# Tuning a minibinder against a Terribacillus MarR-family regulator

The target is a MarR-family DNA-binding transcriptional regulator from Terribacillus.

Target sequence: MNTRNDELGLLLSRTYLSLKRETSRMLQQFELTPEQFSLVAELDKQDDVTQKELADVTEREQTTVTKIVDKLVKKGLVSRRHDPHDRRAIRLLITDAGRQLVCEIIPKVDEIETNAYQGFHQEDIKTLHTLIRKLHQNLQ

Starting binder: QESEEEEEERQRREFARFMARFRASTKANGGKPPEPYLKYMERKAASELTPEQAAEFRAELAAYKAQQ

Predicted structure:
Amino acid sequence: MNTRNDELGLLLSRTYLSLKRETSRMLQQFELTPEQFSLVAELDKQDDVTQKELADVTEREQTTVTKIVDKLVKKGLVSRRHDPHDRRAIRLLITDAGRQLVCEIIPKVDEIETNAYQGFHQEDIKTLHTLIRKLHQNLQ
Amino acid sequence: QESEEEEEERQRREFARFMARFRASTKANGGKPPEPYLKYMERKAASELTPEQAAEFRAELAAYKAQQ
């Protein structure tokens, strides 16, 4: 039986929006948007990248990344420098203040995710990650 | 599809980034990252690293705690 009203796409969209809402509420105390936190957290994971590389890994338009990075630089969480081997390339660095903030926020994000997985077995969580990653790859 | 050699190289790069992140976060927090963050790092090591890499991280974490 085809149940188009329960399409996976709609379920994924509503799930994402629920998670984003909880994350946004938590981030208010840090004066960050989910988009701002996403980029600074990515730099915490892999520092010293170009704006193009950050745009690619986050799957965002470069102009959008530039606007968000501008705000993060003004907040003192990210800095810019020229690539020593390519002066045309601008590299992005997370600051110590940025890392301190990420260290404070990540456990709170982890708590939100842990509550979302309430009632899941560890094997089910692994399967979900694998299936979502494959779906994402198929949509590229 | 990723070859076995490409996967091993990616895993080595991911481990290098994981360790660099831990060391940089430790430095940024005056050598004392918050305990909830350390618990998060241990959980990610268990789920994302090989057993050998996770053991290497845990050894460095234990050495860090012994200096406290």

All structures here are computed, and the binding outcomes are judged from those models rather than measured.

## Step 1: S47L

Problem: Is the binder swap S47L predicted to be beneficial, detrimental or neutral against the baseline, initially the starting design?

Solution: Beneficial, by a large margin, so S47L joins the baseline. On binder helix 2, S47 has no consistent partner, while leucine just grazes target Q122. Binder R17 also loses its hydrogen bond to target Q46. These contacts do not explain so large a gain.

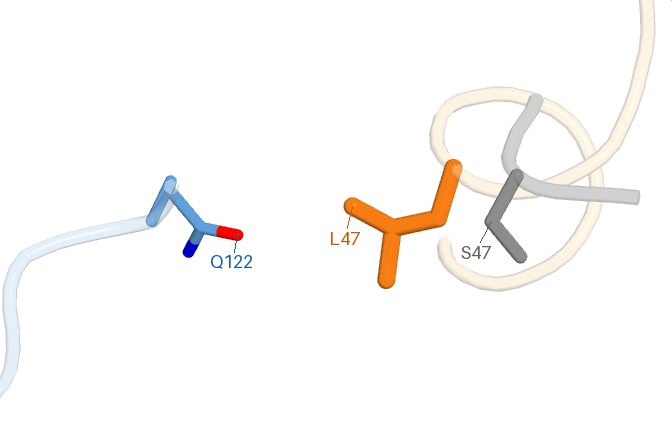
S47L beside target Q122, with the old side chain in gray, the new one in orange and target residues in blue. Dashes in these pictures mark polar contacts in a single prediction; some don't hold up in repeat predictions, and the text doesn't count them.

## Step 2: R43S

Problem: Would R43S change predicted binding relative to the baseline?

Solution: Yes, it is predicted to be far weaker, and the swap is dropped. R43, on binder helix 2, forms a salt bridge with target D110. With serine, the model cannot place the binder reliably. A short, uncharged side chain presumably cannot replace that charge pair.

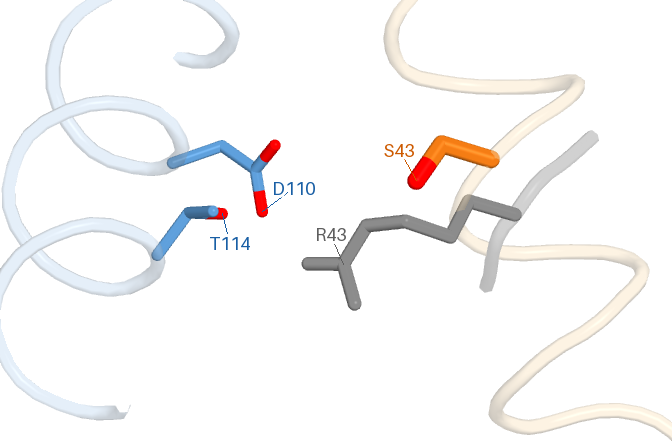
R43S with target D110 and T114.

## Step 3: S25F

Problem: Does S25F leave predicted binding better or worse than the baseline's?

Solution: Far worse, so serine stays. From binder helix 1, S25 lightly contacts target D44, R99 and C103. The phenylalanine variant has no dependable bound arrangement, probably because a ring is too bulky for a spot already bordered by three target residues.

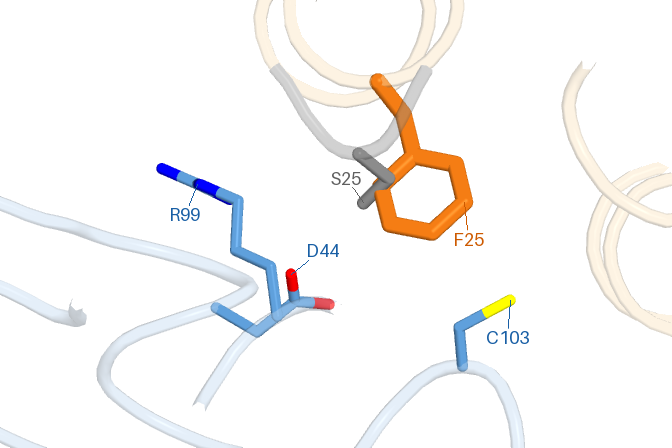
S25F among target D44, R99 and C103.

## Step 4: R21S

Problem: Which label fits the predicted effect of R21S: beneficial, detrimental or neutral?

Solution: Strongly detrimental, and the baseline stands. R21, on binder helix 1, makes a salt bridge with target D44 and rests against target K45. With serine, the binder's placement becomes uncertain. Arginine likely matters for both its positive charge and its reach, and serine has neither.

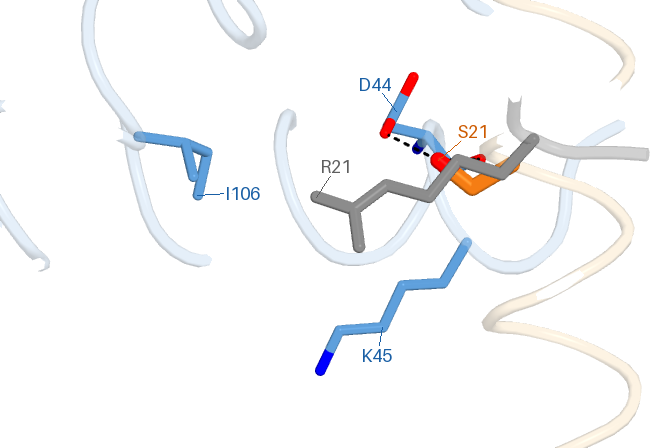
R21S with target D44, K45 and I106.

## Step 5: A24K

Problem: Would the binder be expected to bind any differently with A24K?

Solution: Yes, far more weakly, so alanine remains. A24, on binder helix 1, sits against target R99, whereas lysine yields no trustworthy model of the complex. A long, positive side chain could crowd that arginine, repel it, or both.

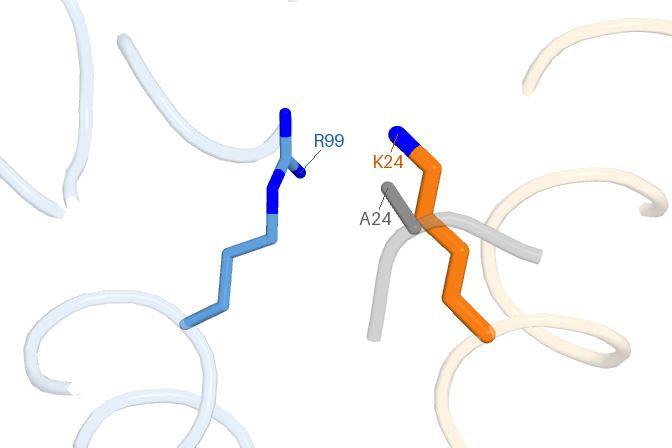
A24K next to target R99.

## Step 6: Y37I

Problem: Is modelled binding better or worse than the baseline's after Y37I?

Solution: Much worse, and the swap is discarded. Y37, on binder helix 2, lies against target C103 and I106, a largely nonpolar patch. With isoleucine, the model settles on no clear binding mode. Being hydrophobic is apparently not enough, since this shorter, branched side chain may miss the surface the ring covers.

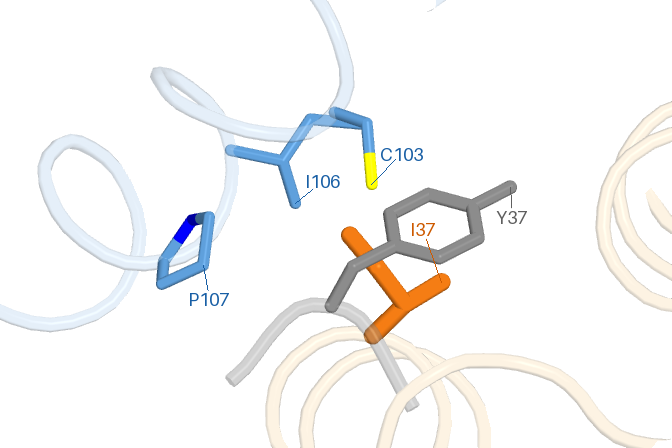
Y37I with target C103, I106 and P107.

## Step 7: Y37H

Problem: Choose a label for the predicted effect of Y37H: beneficial, detrimental or neutral.

Solution: Detrimental, again by a wide margin, so tyrosine stays. Histidine offers target C103 and I106 a smaller, more polar ring, and the binder cannot be positioned with confidence. Together, the two swaps suggest that this patch suits tyrosine's size and broad aromatic face.

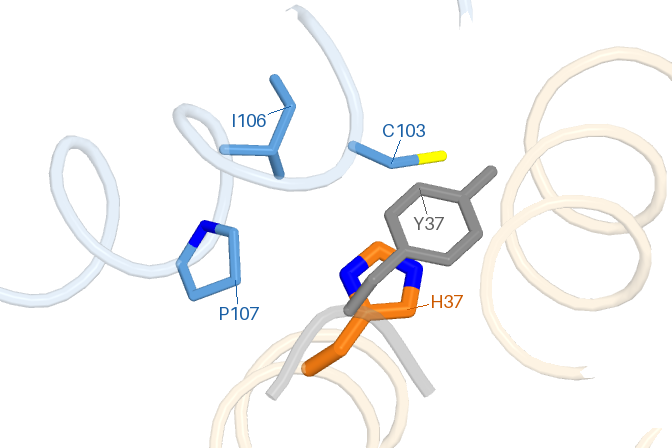
Y37H with target C103, I106 and P107.

## Step 8: R17A and A28V

Problem: Would R17A and A28V together alter predicted binding?

Solution: Yes, it is predicted to weaken, and neither is kept. Both lie on binder helix 1. Position 17 only brushes target K45, before and after. V28 retains alanine's contacts with target D96 and R99 but loses the backbone hydrogen bond to target Q100. Binder R21 also loses its salt bridge to target D44, and binder R10 nears the like-charged target R133. These changes may account for the decline, but neither swap can be singled out.

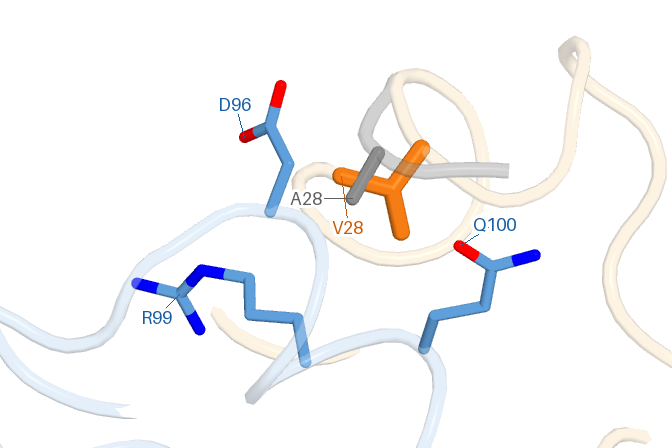
A28V with target D96, R99 and Q100.

## Step 9: P36D and A59K

Problem: Do P36D and A59K leave predicted binding better or worse than the baseline's?

Solution: Better, and both enter the baseline. Position 36, on binder helix 2, leans on target P107 as either proline or aspartate. Position 59, on binder helix 3, has no lasting target contact in either form. The contacts offer no explanation, and the credit belongs to the pair.

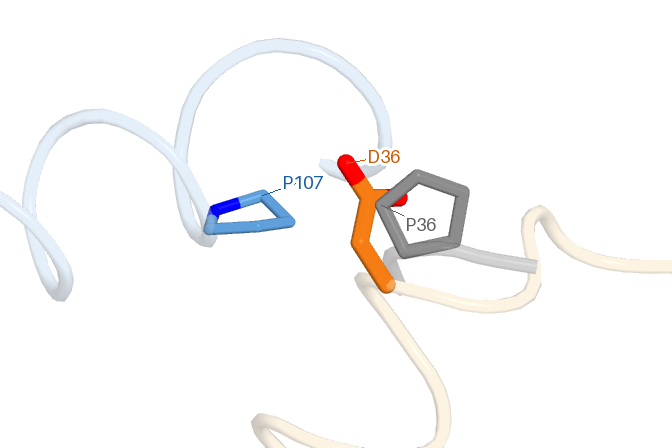
P36D beside target P107.

## Step 10: P33L

Problem: Is P33L computed to be beneficial, detrimental or neutral?

Solution: Beneficial, so it is carried forward. In the loop between binder helices 1 and 2, P33 makes no regular contact, while leucine just reaches target C103. Binder N29 comes to rest on target Q100, although binder S25 gives up a hydrogen bond to target D44. A little more nonpolar contact, or a loop freed from proline's rigidity, may improve the fit.

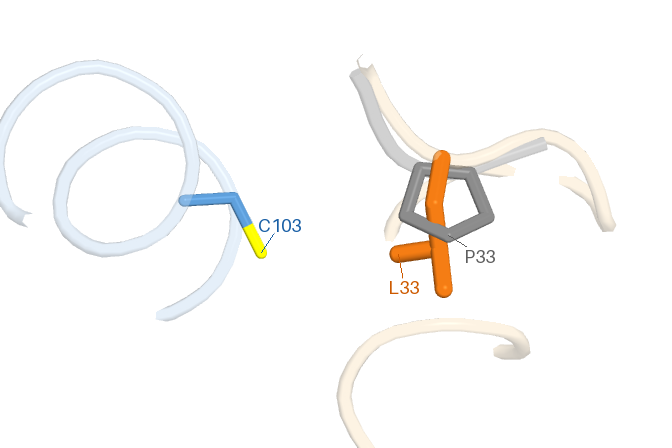
P33L near target C103.

## Step 11: Y40M

Problem: Would Y40M make any difference to expected binding?

Solution: Yes, it is expected to be much weaker, and the baseline is unchanged. Y40, on binder helix 2, covers target I106 and D110. Methionine leaves the bound position in doubt. Although hydrophobic, its flexible chain probably cannot stand in for a flat, rigid ring with a polar tip.

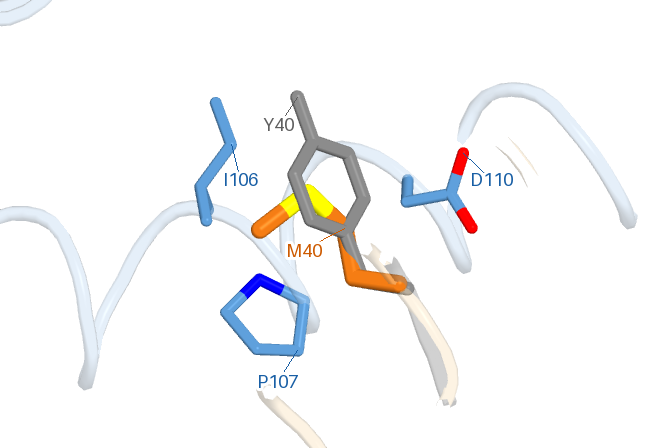
Y40M, laid onto the earlier design's pose, with target I106, P107 and D110.

## Step 12: N29G

Problem: Does N29G make predicted binding better or worse?

Solution: Worse, so asparagine is retained. N29, on binder helix 1, nestles against target Q100, which glycine scarcely reaches. Binder L33 settles more fully on target C103, evidently without compensating. The lost side-chain contact is a plausible cause, and glycine may also loosen the helix.

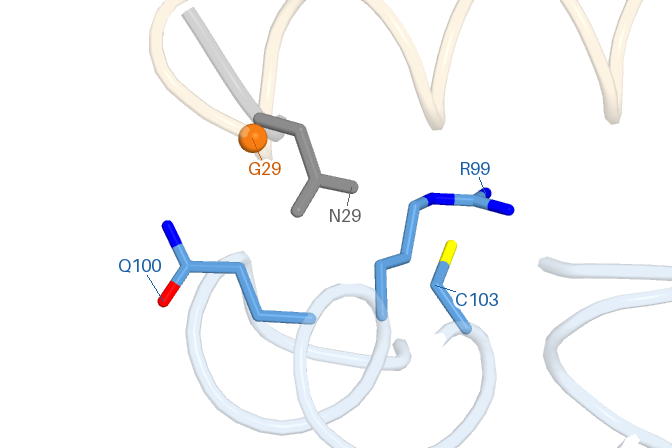
N29G with target R99, Q100 and C103.

## Step 13: P34F

Problem: Which label suits P34F in the predictions: beneficial, detrimental or neutral?

Solution: Detrimental, and proline stays. P34, in the binder loop, sits against target C103, while phenylalanine lies against target E104 instead. An acidic side chain is likely a poorer partner for a nonpolar residue, and removing proline may also change the loop's shape.

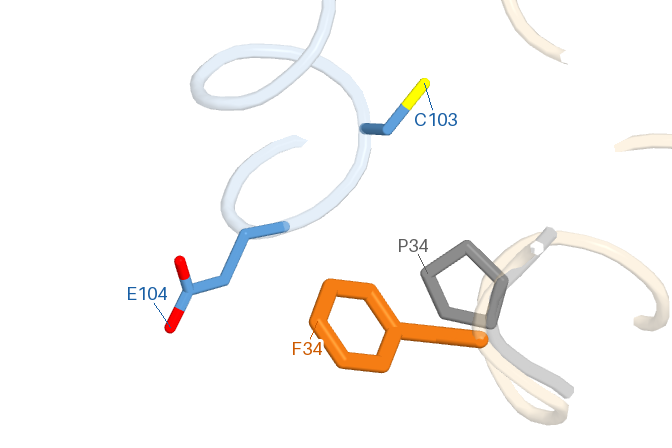
P34F with target C103 and E104.

## Step 14: D36T

Problem: Would D36T be predicted to bind any differently from the baseline?

Solution: No, essentially no differently, so the baseline keeps aspartate. Both residues contact target P107 from binder helix 2. A negative charge therefore seems unnecessary here, as might be expected opposite an uncharged proline.

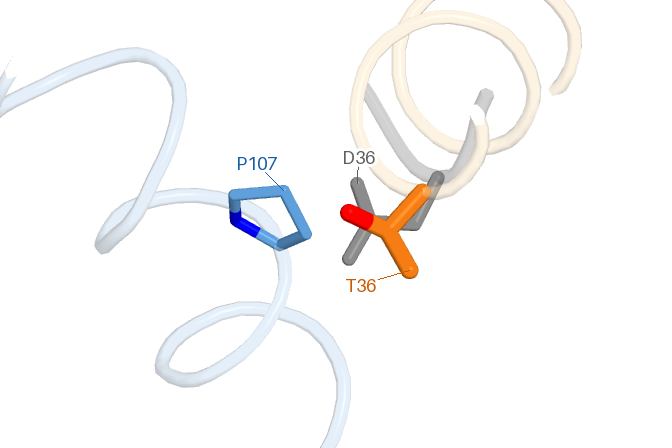
D36T beside target P107.

## Step 15: Y40R

Problem: Is computed binding better or worse than the baseline's with Y40R?

Solution: Far worse, and the swap is set aside. Tyrosine's contacts with target I106 and D110 give way to a complex that cannot be modelled reliably. Arginine could in principle pair with D110, but, like methionine, it lacks the aromatic ring that this position appears to need.

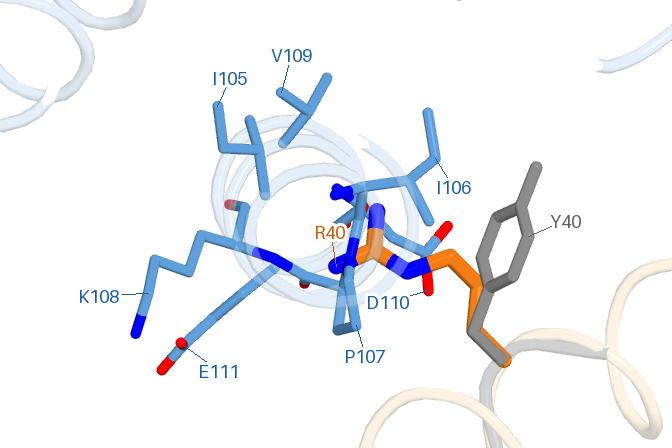
Y40R, laid onto the earlier design's pose, with target residues I105 through E111.

## Step 16: N29Q and R43N

Problem: Are N29Q and R43N together predicted to be beneficial, detrimental or neutral?

Solution: Strongly detrimental, so neither is adopted. Binder position 29 leaves target Q100 and finds no stable partner. Position 43 trades its salt bridge with target D110 for contact with target Q122. Binder R17 shifts from target Q46 to K45, and binder Y37 loses target I106. Losing R43 could be enough, given step 2, but the two effects are not separated here.

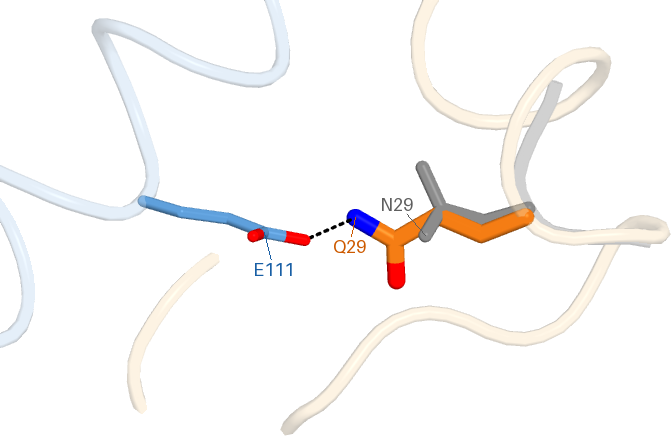
N29Q with target E111, the old binder laid onto the new pose.

## Step 17: N29F and D36P

Problem: Would N29F with D36P change modelled binding?

Solution: Yes, it is much weaker in the model, and the baseline holds. Binder F29 keeps asparagine's contact with target Q100 and adds target C103, while the restored P36 still meets target P107. Binder Y37, however, loses target I106. The new ring may disturb Y37 near C103, but D36P also undoes half of a favorable pair, so the cause remains open.

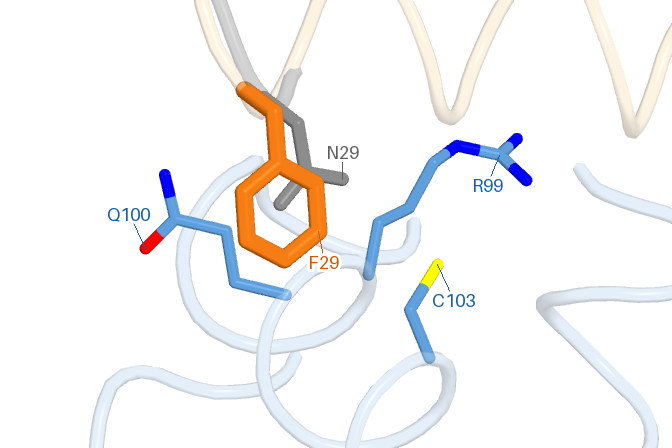
N29F with target R99, Q100 and C103.

## Step 18: A28I

Problem: Does A28I leave expected binding better or worse than the baseline's?

Solution: Worse, so alanine stays. From binder helix 1, isoleucine touches target D96, R99 and Q100, but alanine's backbone hydrogen bond to Q100 disappears. The valine variant in step 8 lacks the same bond, suggesting that branched side chains keep the backbone from approaching closely enough.

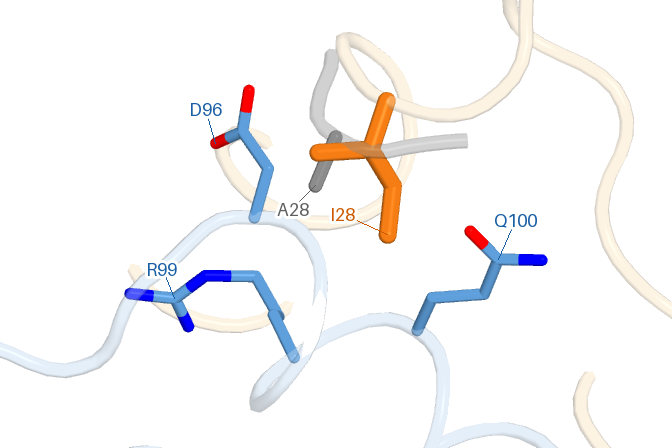
A28I with target D96, R99 and Q100.

## Step 19: R21W

Problem: Label the predicted effect of R21W as beneficial, detrimental or neutral.

Solution: Heavily detrimental, and arginine remains. Tryptophan still lies against target D44 and K45, but a hydrogen bond to D44 replaces the salt bridge. Along binder helix 1, A24 loses target R99, and A28 loses target D96 and its bond to Q100. Binder R10 also approaches the positive target R133. New hydrogen bonds, from binder Y37 to target D44 and from binder A46 to target K126 through backbone, do not offset this. As with serine, the missing charge probably matters, and the bulky ring may also displace the helix.

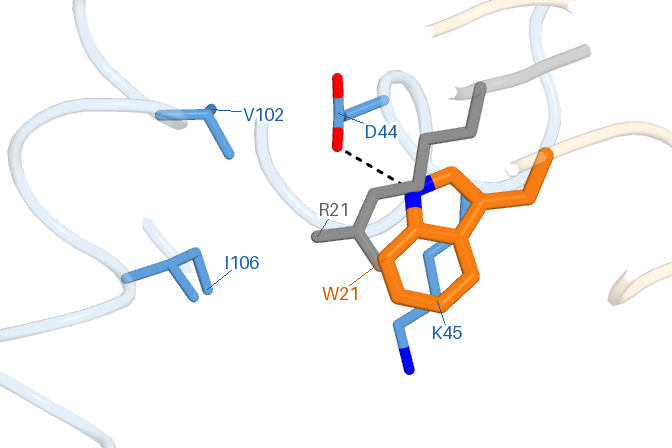
R21W with target D44, K45, V102 and I106.

## The resulting design

The best design is the baseline from step 10, carrying P33L, P36D, S47L and A59K. It is predicted to bind far better than the starting design, and its interface is modelled with confidence.

Final binder: QESEEEEEERQRREFARFMARFRASTKANGGKLPEDYLKYMERKAALELTPEQAAEFRKELAAYKAQQ

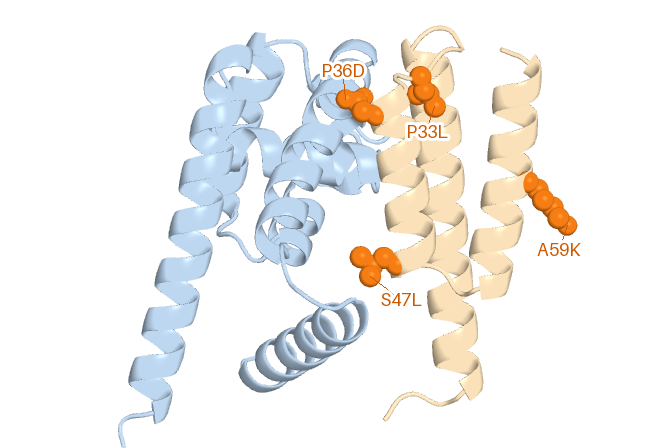
The whole final complex, with the target in pale blue, the binder in pale orange and side chains that differ from the start as orange spheres.

## What this target wants from a binder

The predictions favor an arginine on each of the first two binder helices, with R21 paired to target D44 and R43 to target D110. They also favor two tyrosines, Y37 against target C103 and I106, and Y40 against target I106 and D110. Every variant that replaces one of these four fares far worse in the models.

Where binder helix 1 meets target D96, R99 and Q100, small residues are preferred: A24, S25 and A28, the last with a backbone hydrogen bond to Q100. Binder N29 against target Q100 and P34 against target C103 are also worth keeping.

The predicted gains come from the margins, with leucines at binder positions 33 and 47 and the P36D and A59K pair, although contacts explain them poorly. Position 36 accepts threonine about as well as aspartate.

The models argue against removing either salt bridge, exchanging the tyrosines for smaller or more flexible side chains, placing a positive charge opposite target R99, and adding bulk where helix 1 lies close to the target.